A proline set within a helix marks this site on an SCP2 domain-containing protein from Mycobacteriales. Its ring shares the surface with methionines, leucines, threonines and several positively charged lysines.

Target sequence: MLAFTDPTDLRKFVGGIFEKAYLDEKLGPKLTATGAVLLVSCHDPVCEVVLDMPNNKVYSSVAEGGVTPNATLRMSSEDANKFWQGKLNMTMALTKGTVKAEGQIMKVLKLVPSTKFLFPIYIQDLKDAGREDLIA

The starting design is a helical minibinder of 81 residues: SPIVDSLERQAKRLIKRMRKKERPTDEDVEEVQRLMAKLLKELWGTDDPKDKEILRKAVLAMDKVVGEMMDKMEAIEAADN

Modelled complex:
Amino acid sequence: MLAFTDPTDLRKFVGGIFEKAYLDEKLGPKLTATGAVLLVSCHDPVCEVVLDMPNNKVYSSVAEGGVTPNATLRMSSEDANKFWQGKLNMTMALTKGTVKAEGQIMKVLKLVPSTKFLFPIYIQDLKDAGREDLIA
Amino acid sequence: SPIVDSLERQAKRLIKRMRKKERPTDEDVEEVQRLMAKLLKELWGTDDPKDKEILRKAVLAMDKVVGEMMDKMEAIEAADN
Repeated sequence: MLAFTDPTDLRKFVGGIFEKAYLDEKLGPKLTATGAVLLVSCHDPVCEVVLDMPNNKVYSSVAEGGVTPNATLRMSSEDANKFWQGKLNMTMALTKGTVKAEGQIMKVLKLVPSTKFLFPIYIQDLKDAGREDLIA
Repeated sequence: SPIVDSLERQAKRLIKRMRKKERPTDEDVEEVQRLMAKLLKELWGTDDPKDKEILRKAVLAMDKVVGEMMDKMEAIEAADN
């Protein structure tokens, strides 16, 4: 079972990889240009992270950020974890409805192929945190 | 629906054109992704099972073409370096 075991895992690992994405010379400006304030809302467990792309910030909740998301992705925490390890095809998940998208999501979804280089970094972040239990 | 049929024809033409390219570019990939986004938006907005199946098949076919194009770009980069 590759679901997050604690709601804070989402902010730590998915939020963390976006913090690194913001710093990437090529991907960072593309994320900023989306204008997206993206809510990633997971179930099993219920958890969320907010990706404030114009400001290059990550919040643990909508309330913490004091922002209004203009785009939302909804999925299981297992699928969120698998995606960042290269074990979930986002296009397939969207066509099946296991990932749901709302709002101004298209600019964000266009960048999904550009995130591939982050997958080994995300896996290493799991290892560095002693979370081999989450590695696919 | 006429909108879904038109998008399907656009997808088929674009796939055919992109598969012929020996040296696809980032701009080519972006063009495919723009049409994929339109197809996904229609897929999420329809309850008609015939339209859903047309759109789902088209999205998956275009995703495959993106993978083929990216593989070609990787191979070209490796050969050029």

The binder's second and third helices face the target, initially around target Thr91, Met92, Leu94, Thr95, Ala101 and Met106. Each variant is compared with its parent, the best design so far. Every structure here is computed, and every verdict on binding is a prediction drawn from a modeled interface, not a measurement.

## Variant 1: M70L

Q: Binder Met70, on helix 3, only grazes target Pro113. What happens when M70L puts a branched side chain there?

A: Predicted binding is about the same, and the parent stays. Leucine rests against the proline, while binder Arg56 loses its hydrogen bond to the backbone of target Thr95. The gain and the loss may offset each other.

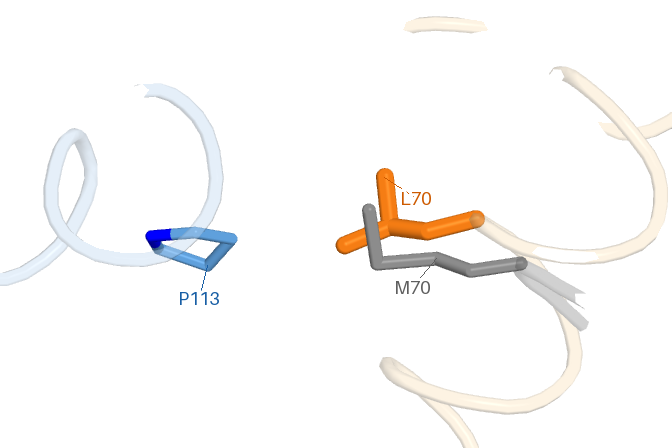
M70L beside target Pro113, with the old side chain in gray, the new one in orange and the target in blue. Only one of the repeated predictions is pictured each time, with dashes for its possible hydrogen bonds; only those that persist from model to model count as bonds in the text.

## Variant 2: R56H

Q: Binder Arg56, on helix 3, lies against target Thr95 and hydrogen bonds to both its side chain and its backbone. How does R56H fare?

A: The mutation is predicted to diminish binding. The variant has no reliable placement on the target, so its contacts are unknown. Histidine may lack the reach and flexibility to stand in for arginine.

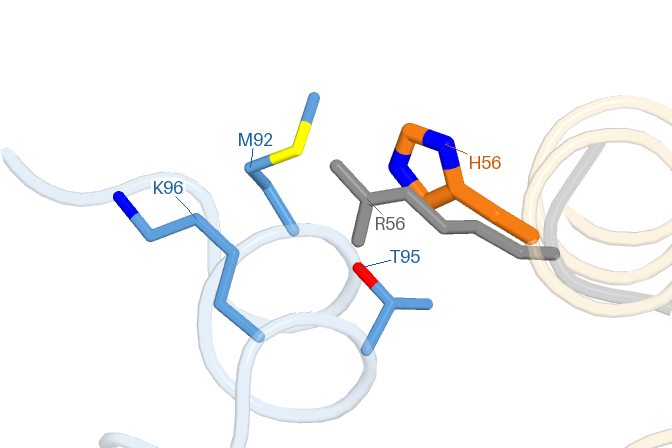
R56H with target Met92, Thr95 and Lys96.

## Variant 3: L60Y

Q: Binder Leu60, on helix 3, sits against target Met92. What does the larger, aromatic side chain of L60Y do?

A: It is predicted to diminish binding. Tyrosine still meets Met92, but binder Arg56 loses its bond to the backbone of target Thr95. The ring may disturb its neighbors without adding a useful contact.

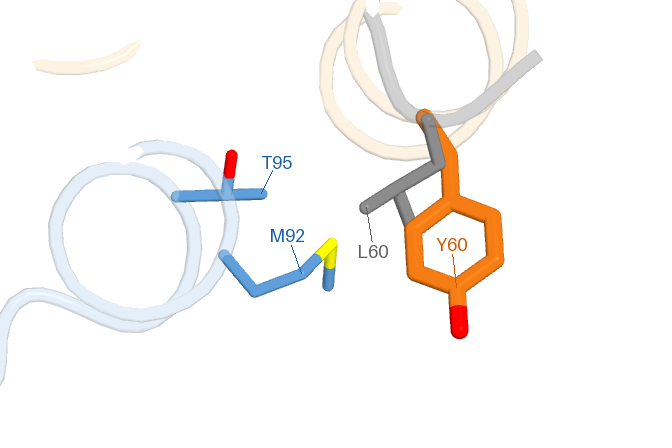
L60Y with target Met92 and Thr95.

## Variant 4: L43F

Q: Binder Leu43 touches target Thr95 from helix 2. What follows when L43F places an aromatic ring here?

A: This mutation is predicted to boost binding greatly, and the variant becomes the parent. Phe43 keeps Thr95 as its partner, but contacts shift elsewhere. Binder Leu60 gains target Thr91, binder Val66 reaches target Pro113, and binder Asp71 forms a salt bridge with target Lys116.

In exchange, binder Trp44 leaves target Leu94, and target Thr95 loses both its contact with binder Val59 and its backbone bond to binder Arg56. The flat ring probably settles the helices into a position that engages more of the site.

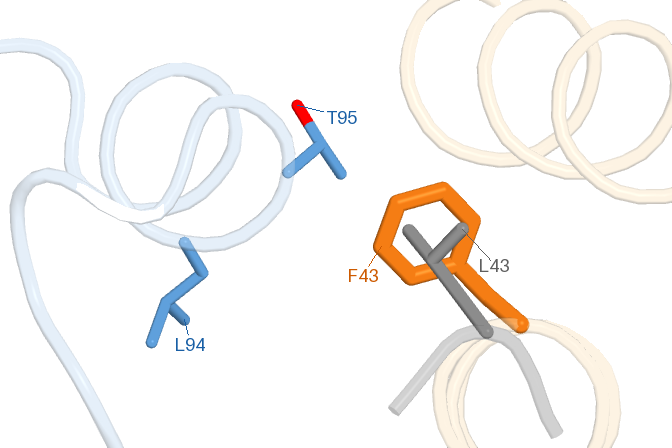
L43F with target Leu94 and Thr95.

## Variant 5: Q33L

Q: In the new parent, binder Gln33 on helix 2 lies along target Lys110 and hydrogen bonds to its backbone. What comes of making it nonpolar with Q33L?

A: Binding is predicted to diminish sharply. Leucine touches target Lys110 and Pro113, binder Trp44 regains target Leu94, and binder Glu74 pairs with target Lys116. Leucine cannot make the hydrogen bond, however, which seems to matter more than these additions.

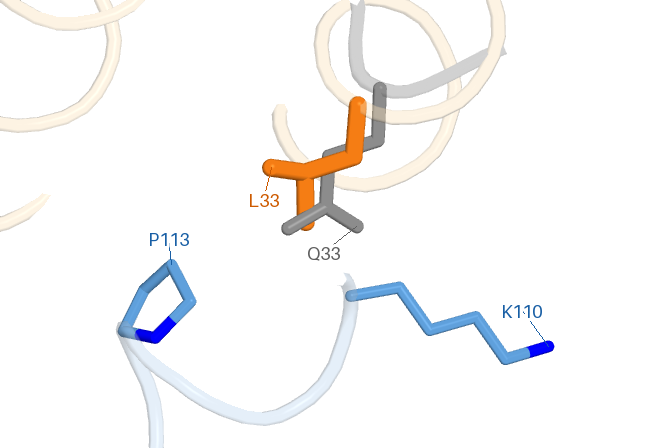
Q33L with target Lys110 and Pro113.

## Variant 6: Q33E

Q: Suppose binder Gln33 keeps its shape but trades the amide that bonds to target Lys110 for an acid. What does Q33E do?

A: It is predicted to diminish binding greatly, and no dependable bound arrangement emerges. Although glutamate could attract a lysine, its charged side chain cannot donate a hydrogen bond to a backbone carbonyl, which is probably glutamine's role.

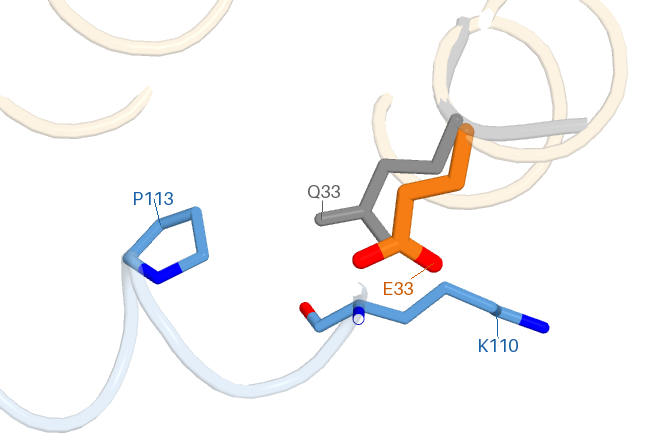
Q33E laid onto the parent's pose, with target Lys110 and Pro113.

## Variant 7: M70R

Q: Binder Met70 now rests on target Pro113. How does M70R, with its long, positively charged side chain, compare?

A: Predicted binding diminishes steeply, and the binder's position is uncertain. A proline ring offers nothing to balance a charge, so arginine likely pays for shedding water and gets little back.

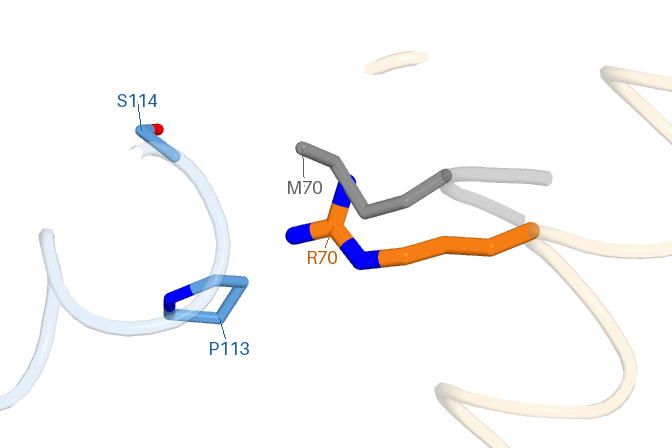
M70R with target Pro113 and Ser114.

## Variant 8: A37R

Q: Binder Ala37, on helix 2, makes only glancing contact with target Met106 in this parent. What if A37R extends the side chain?

A: The mutation is predicted to diminish binding severely. With no trustworthy model of the complex, the reason is tentative: there may be too little room for arginine, and nonpolar Met106 is a poor partner for its charge.

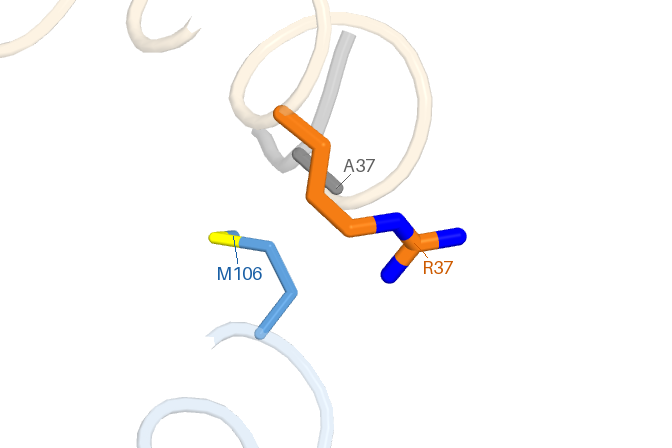
A37R with target Met106.

## Variant 9: R56A

Q: Binder Arg56 still leans on target Thr95, though without its original hydrogen bonds. What is the effect of trimming it with R56A?

A: Trimming is predicted to diminish binding greatly. Alanine still touches Thr95, while the distant salt bridge between binder Glu77 and target Lys26 disappears. The local contacts explain little, but together with the histidine result, this suggests that arginine's length or charge helps position the binder.

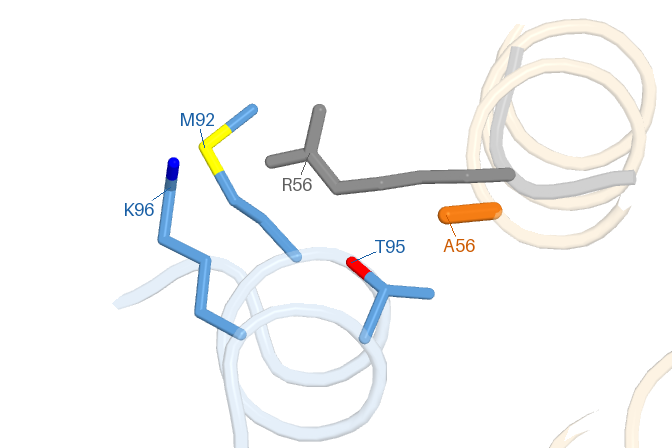
R56A with target Met92, Thr95 and Lys96.

## Variant 10: M70K

Q: Lysine is unbranched like methionine and ends in an amine. How does M70K do where binder Met70 meets target Pro113?

A: It is predicted to diminish binding markedly, leaving no convincing placement on the target. The agreement with arginine suggests that the trouble lies in charge more than in a particular shape.

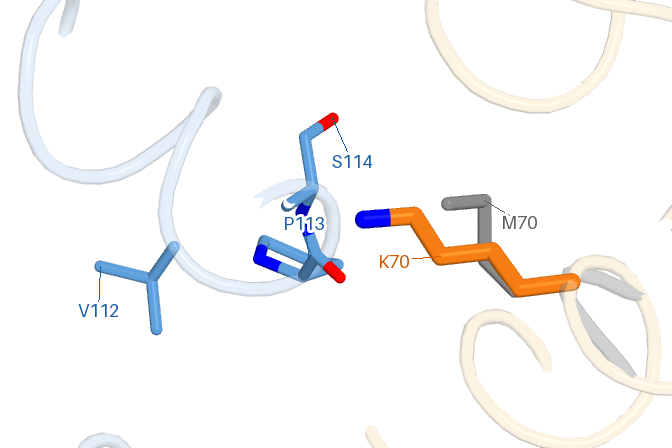
M70K laid onto the parent's pose, with target Val112, Pro113 and Ser114.

## Variant 11: F43W

Q: Binder Phe43 lies against target Thr95. What happens when F43W enlarges the ring system?

A: Binding is predicted to diminish greatly, and the new contacts cannot be read with confidence. Since phenylalanine outperforms both leucine and tryptophan, the space probably suits one ring but not two fused ones.

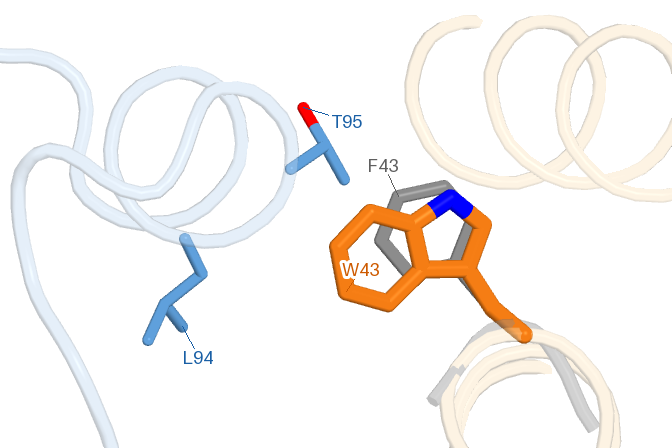
F43W laid onto the parent's pose, with target Leu94 and Thr95.

## Variant 12: L40F

Q: Binder Leu40, one turn from Phe43 on helix 2, contacts target Met106 in this parent. What does L40F change?

A: It is predicted to boost binding, so L40F+L43F is carried forward as the parent. Phe40 keeps Met106 and also reaches target Leu94. The broader ring appears to span two hydrophobic side chains where leucine covers one.

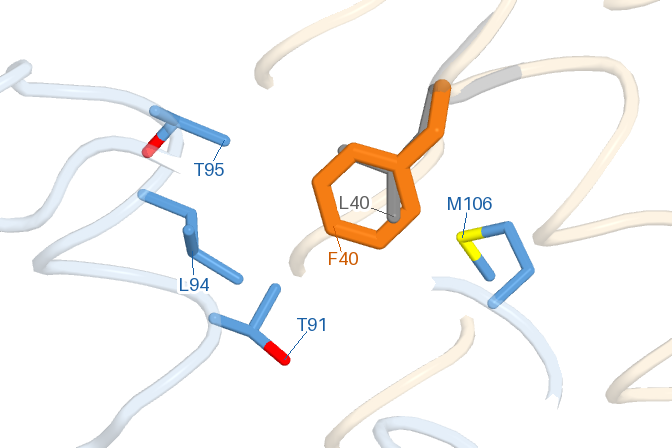
L40F with target Thr91, Leu94, Thr95 and Met106.

## Variant 13: R34E

Q: Binder Arg34, on helix 2, has no lasting contact with the target. What results from reversing its charge with R34E?

A: Predicted binding is essentially unchanged, and the mutation is not kept. Glutamate finds no steady partner either, although binder Val59 picks up target Thr91. This position probably lies too far from the target for its charge to count.

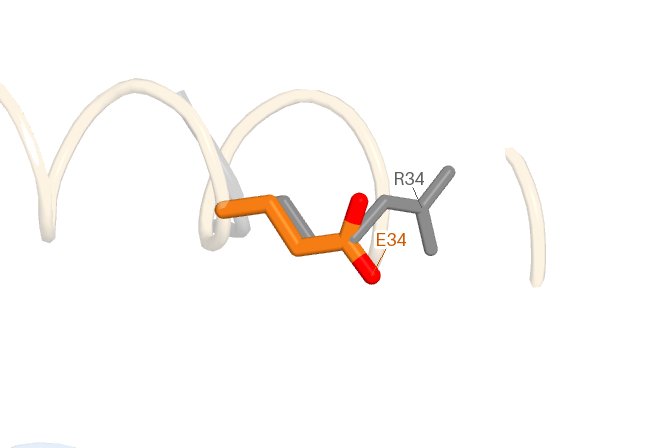
R34E, with no target residue near enough to be drawn.

## Variant 14: Q33L

Q: With Phe40 in place, binder Gln33 still touches target Lys110 and bonds to its backbone. How does Q33L fare in this setting?

A: Once more it is predicted to diminish binding sharply. Leucine stays against Lys110 without the hydrogen bond, and binder Trp44 loses target Met106. The same outcome in two parents strengthens the inference that the amide matters.

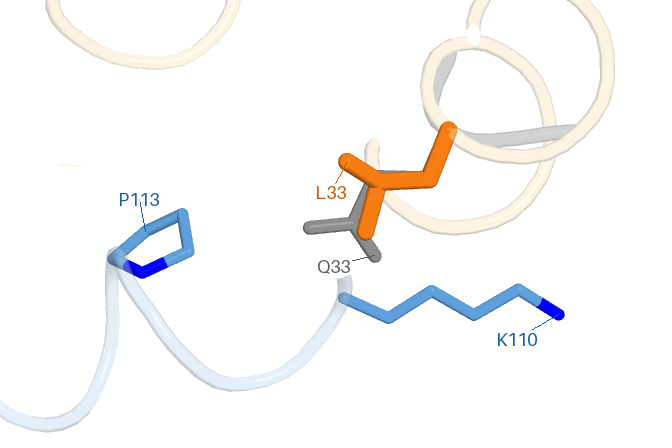
Q33L with target Lys110 and Pro113.

## Variant 15: L60Y

Q: Binder Leu60 now touches both Thr91 and Met92 on the target. What does L60Y do in this parent?

A: Here the mutation is predicted to diminish binding greatly. Tyrosine retains Met92 but gives up Thr91, which binder Phe40 now touches. Both tyrosine variants suggest that this spot is better suited to a compact, nonpolar side chain.

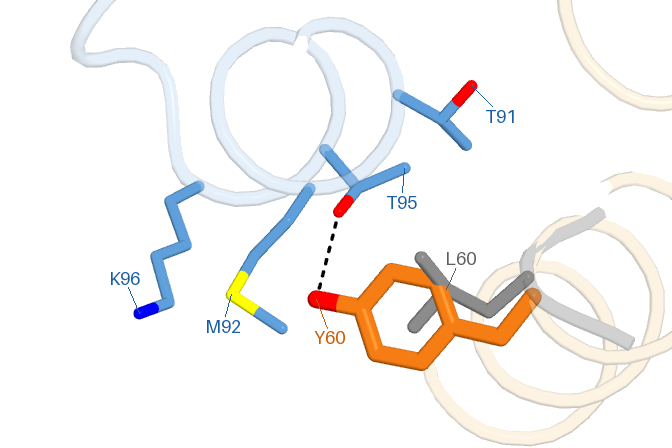
L60Y with target Thr91, Met92, Thr95 and Lys96.

## Variant 16: D71W

Q: Binder Asp71, on helix 3, forms a salt bridge with target Lys116. What if D71W exchanges that charge for a large aromatic surface?

A: The exchange is predicted to diminish binding. Tryptophan makes no persistent contact with the target, so the likely cost is an ion pair lost with nothing to replace it.

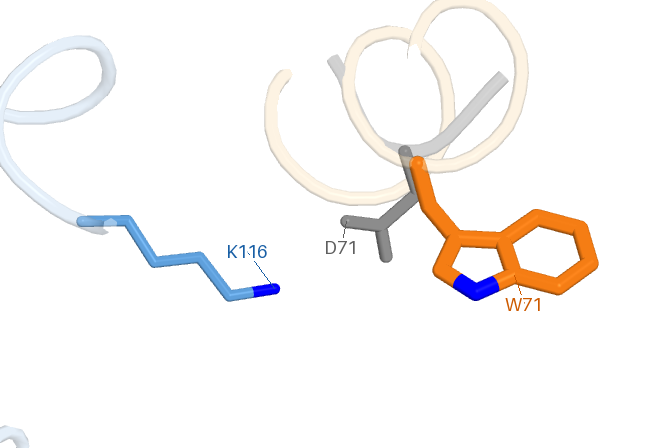
D71W with target Lys116.

## Variant 17: M70E

Q: Binder Met70 covers target Pro113, in a stretch of the target flanked by lysines. How does a negative charge from M70E play out?

A: Predicted binding diminishes greatly, even though glutamate still touches the proline. Charges of either sign fare badly here, whereas leucine is tolerated in the starting design, so this contact probably needs a nonpolar side chain.

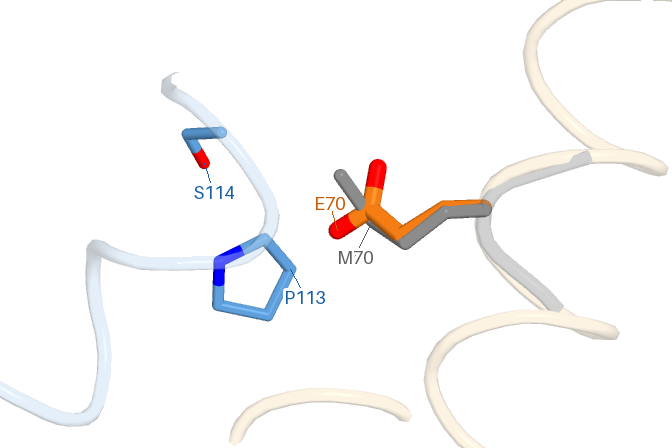
M70E with target Pro113 and Ser114.

## Variant 18: E30D

Q: Binder Glu30, on helix 2, has no stable partner on the target. What does shortening it with E30D do?

A: Predicted binding holds about level, and the parent stays. Aspartate forms a salt bridge with target Lys110, and binder Val59 gains target Thr91. These contacts bring no evident benefit, perhaps because water competes for an ion pair at the rim of the interface.

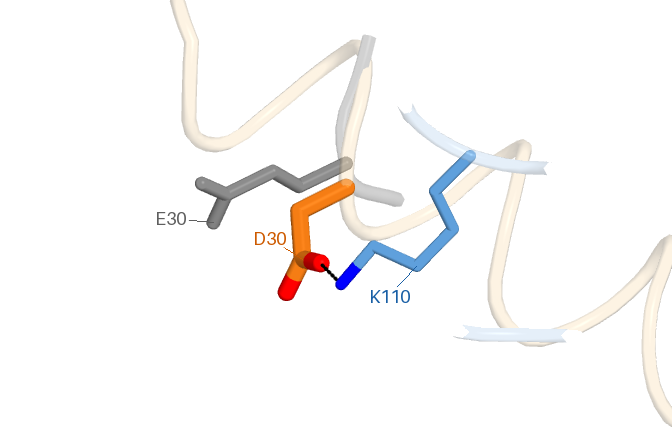
E30D with target Lys110.

## What the target wants

The best design is L40F+L43F, which is predicted to bind far better than the start: SPIVDSLERQAKRLIKRMRKKERPTDEDVEEVQRLMAKLFKEFWGTDDPKDKEILRKAVLAMDKVVGEMMDKMEAIEAADN

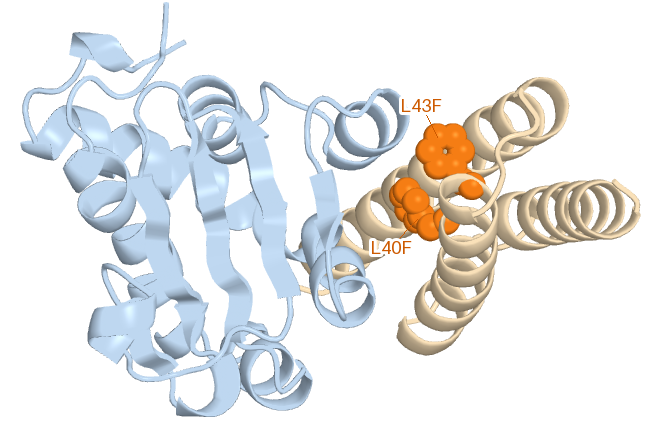
The whole final complex, with the target in pale blue, the binder in pale orange and the L40F+L43F side chains as orange spheres.

On binder helix 2, the predictions favor phenylalanine at position 43 against target Thr95, and at position 40 across target Leu94 and Met106. Binder Trp44 extends this hydrophobic patch over target Ala101, Ile105 and Met106, with the small binder Ala37 also against Met106. Binder position 33 does best as glutamine, probably for its hydrogen bond to the backbone of target Lys110.

On helix 3, they favor binder Arg56 against target Thr95, binder Leu60 on target Thr91 and Met92, a nonpolar residue at position 70 on target Pro113, and binder Asp71 opposite target Lys116. The model also has binder Asp63 hydrogen bonding to target Asn89 and Thr91, binder Val66 on target Pro113, and binder Glu77 paired with target Lys26, though no variant tests these or Trp44.

The predictions argue against a charge at binder position 70, arginine at 37, tryptophan at 43 or 71, tyrosine at 60, a shorter side chain at 56 and losing the amide at 33. What they favor is a hydrophobic face sized to fit the target, with its existing polar partners kept in place.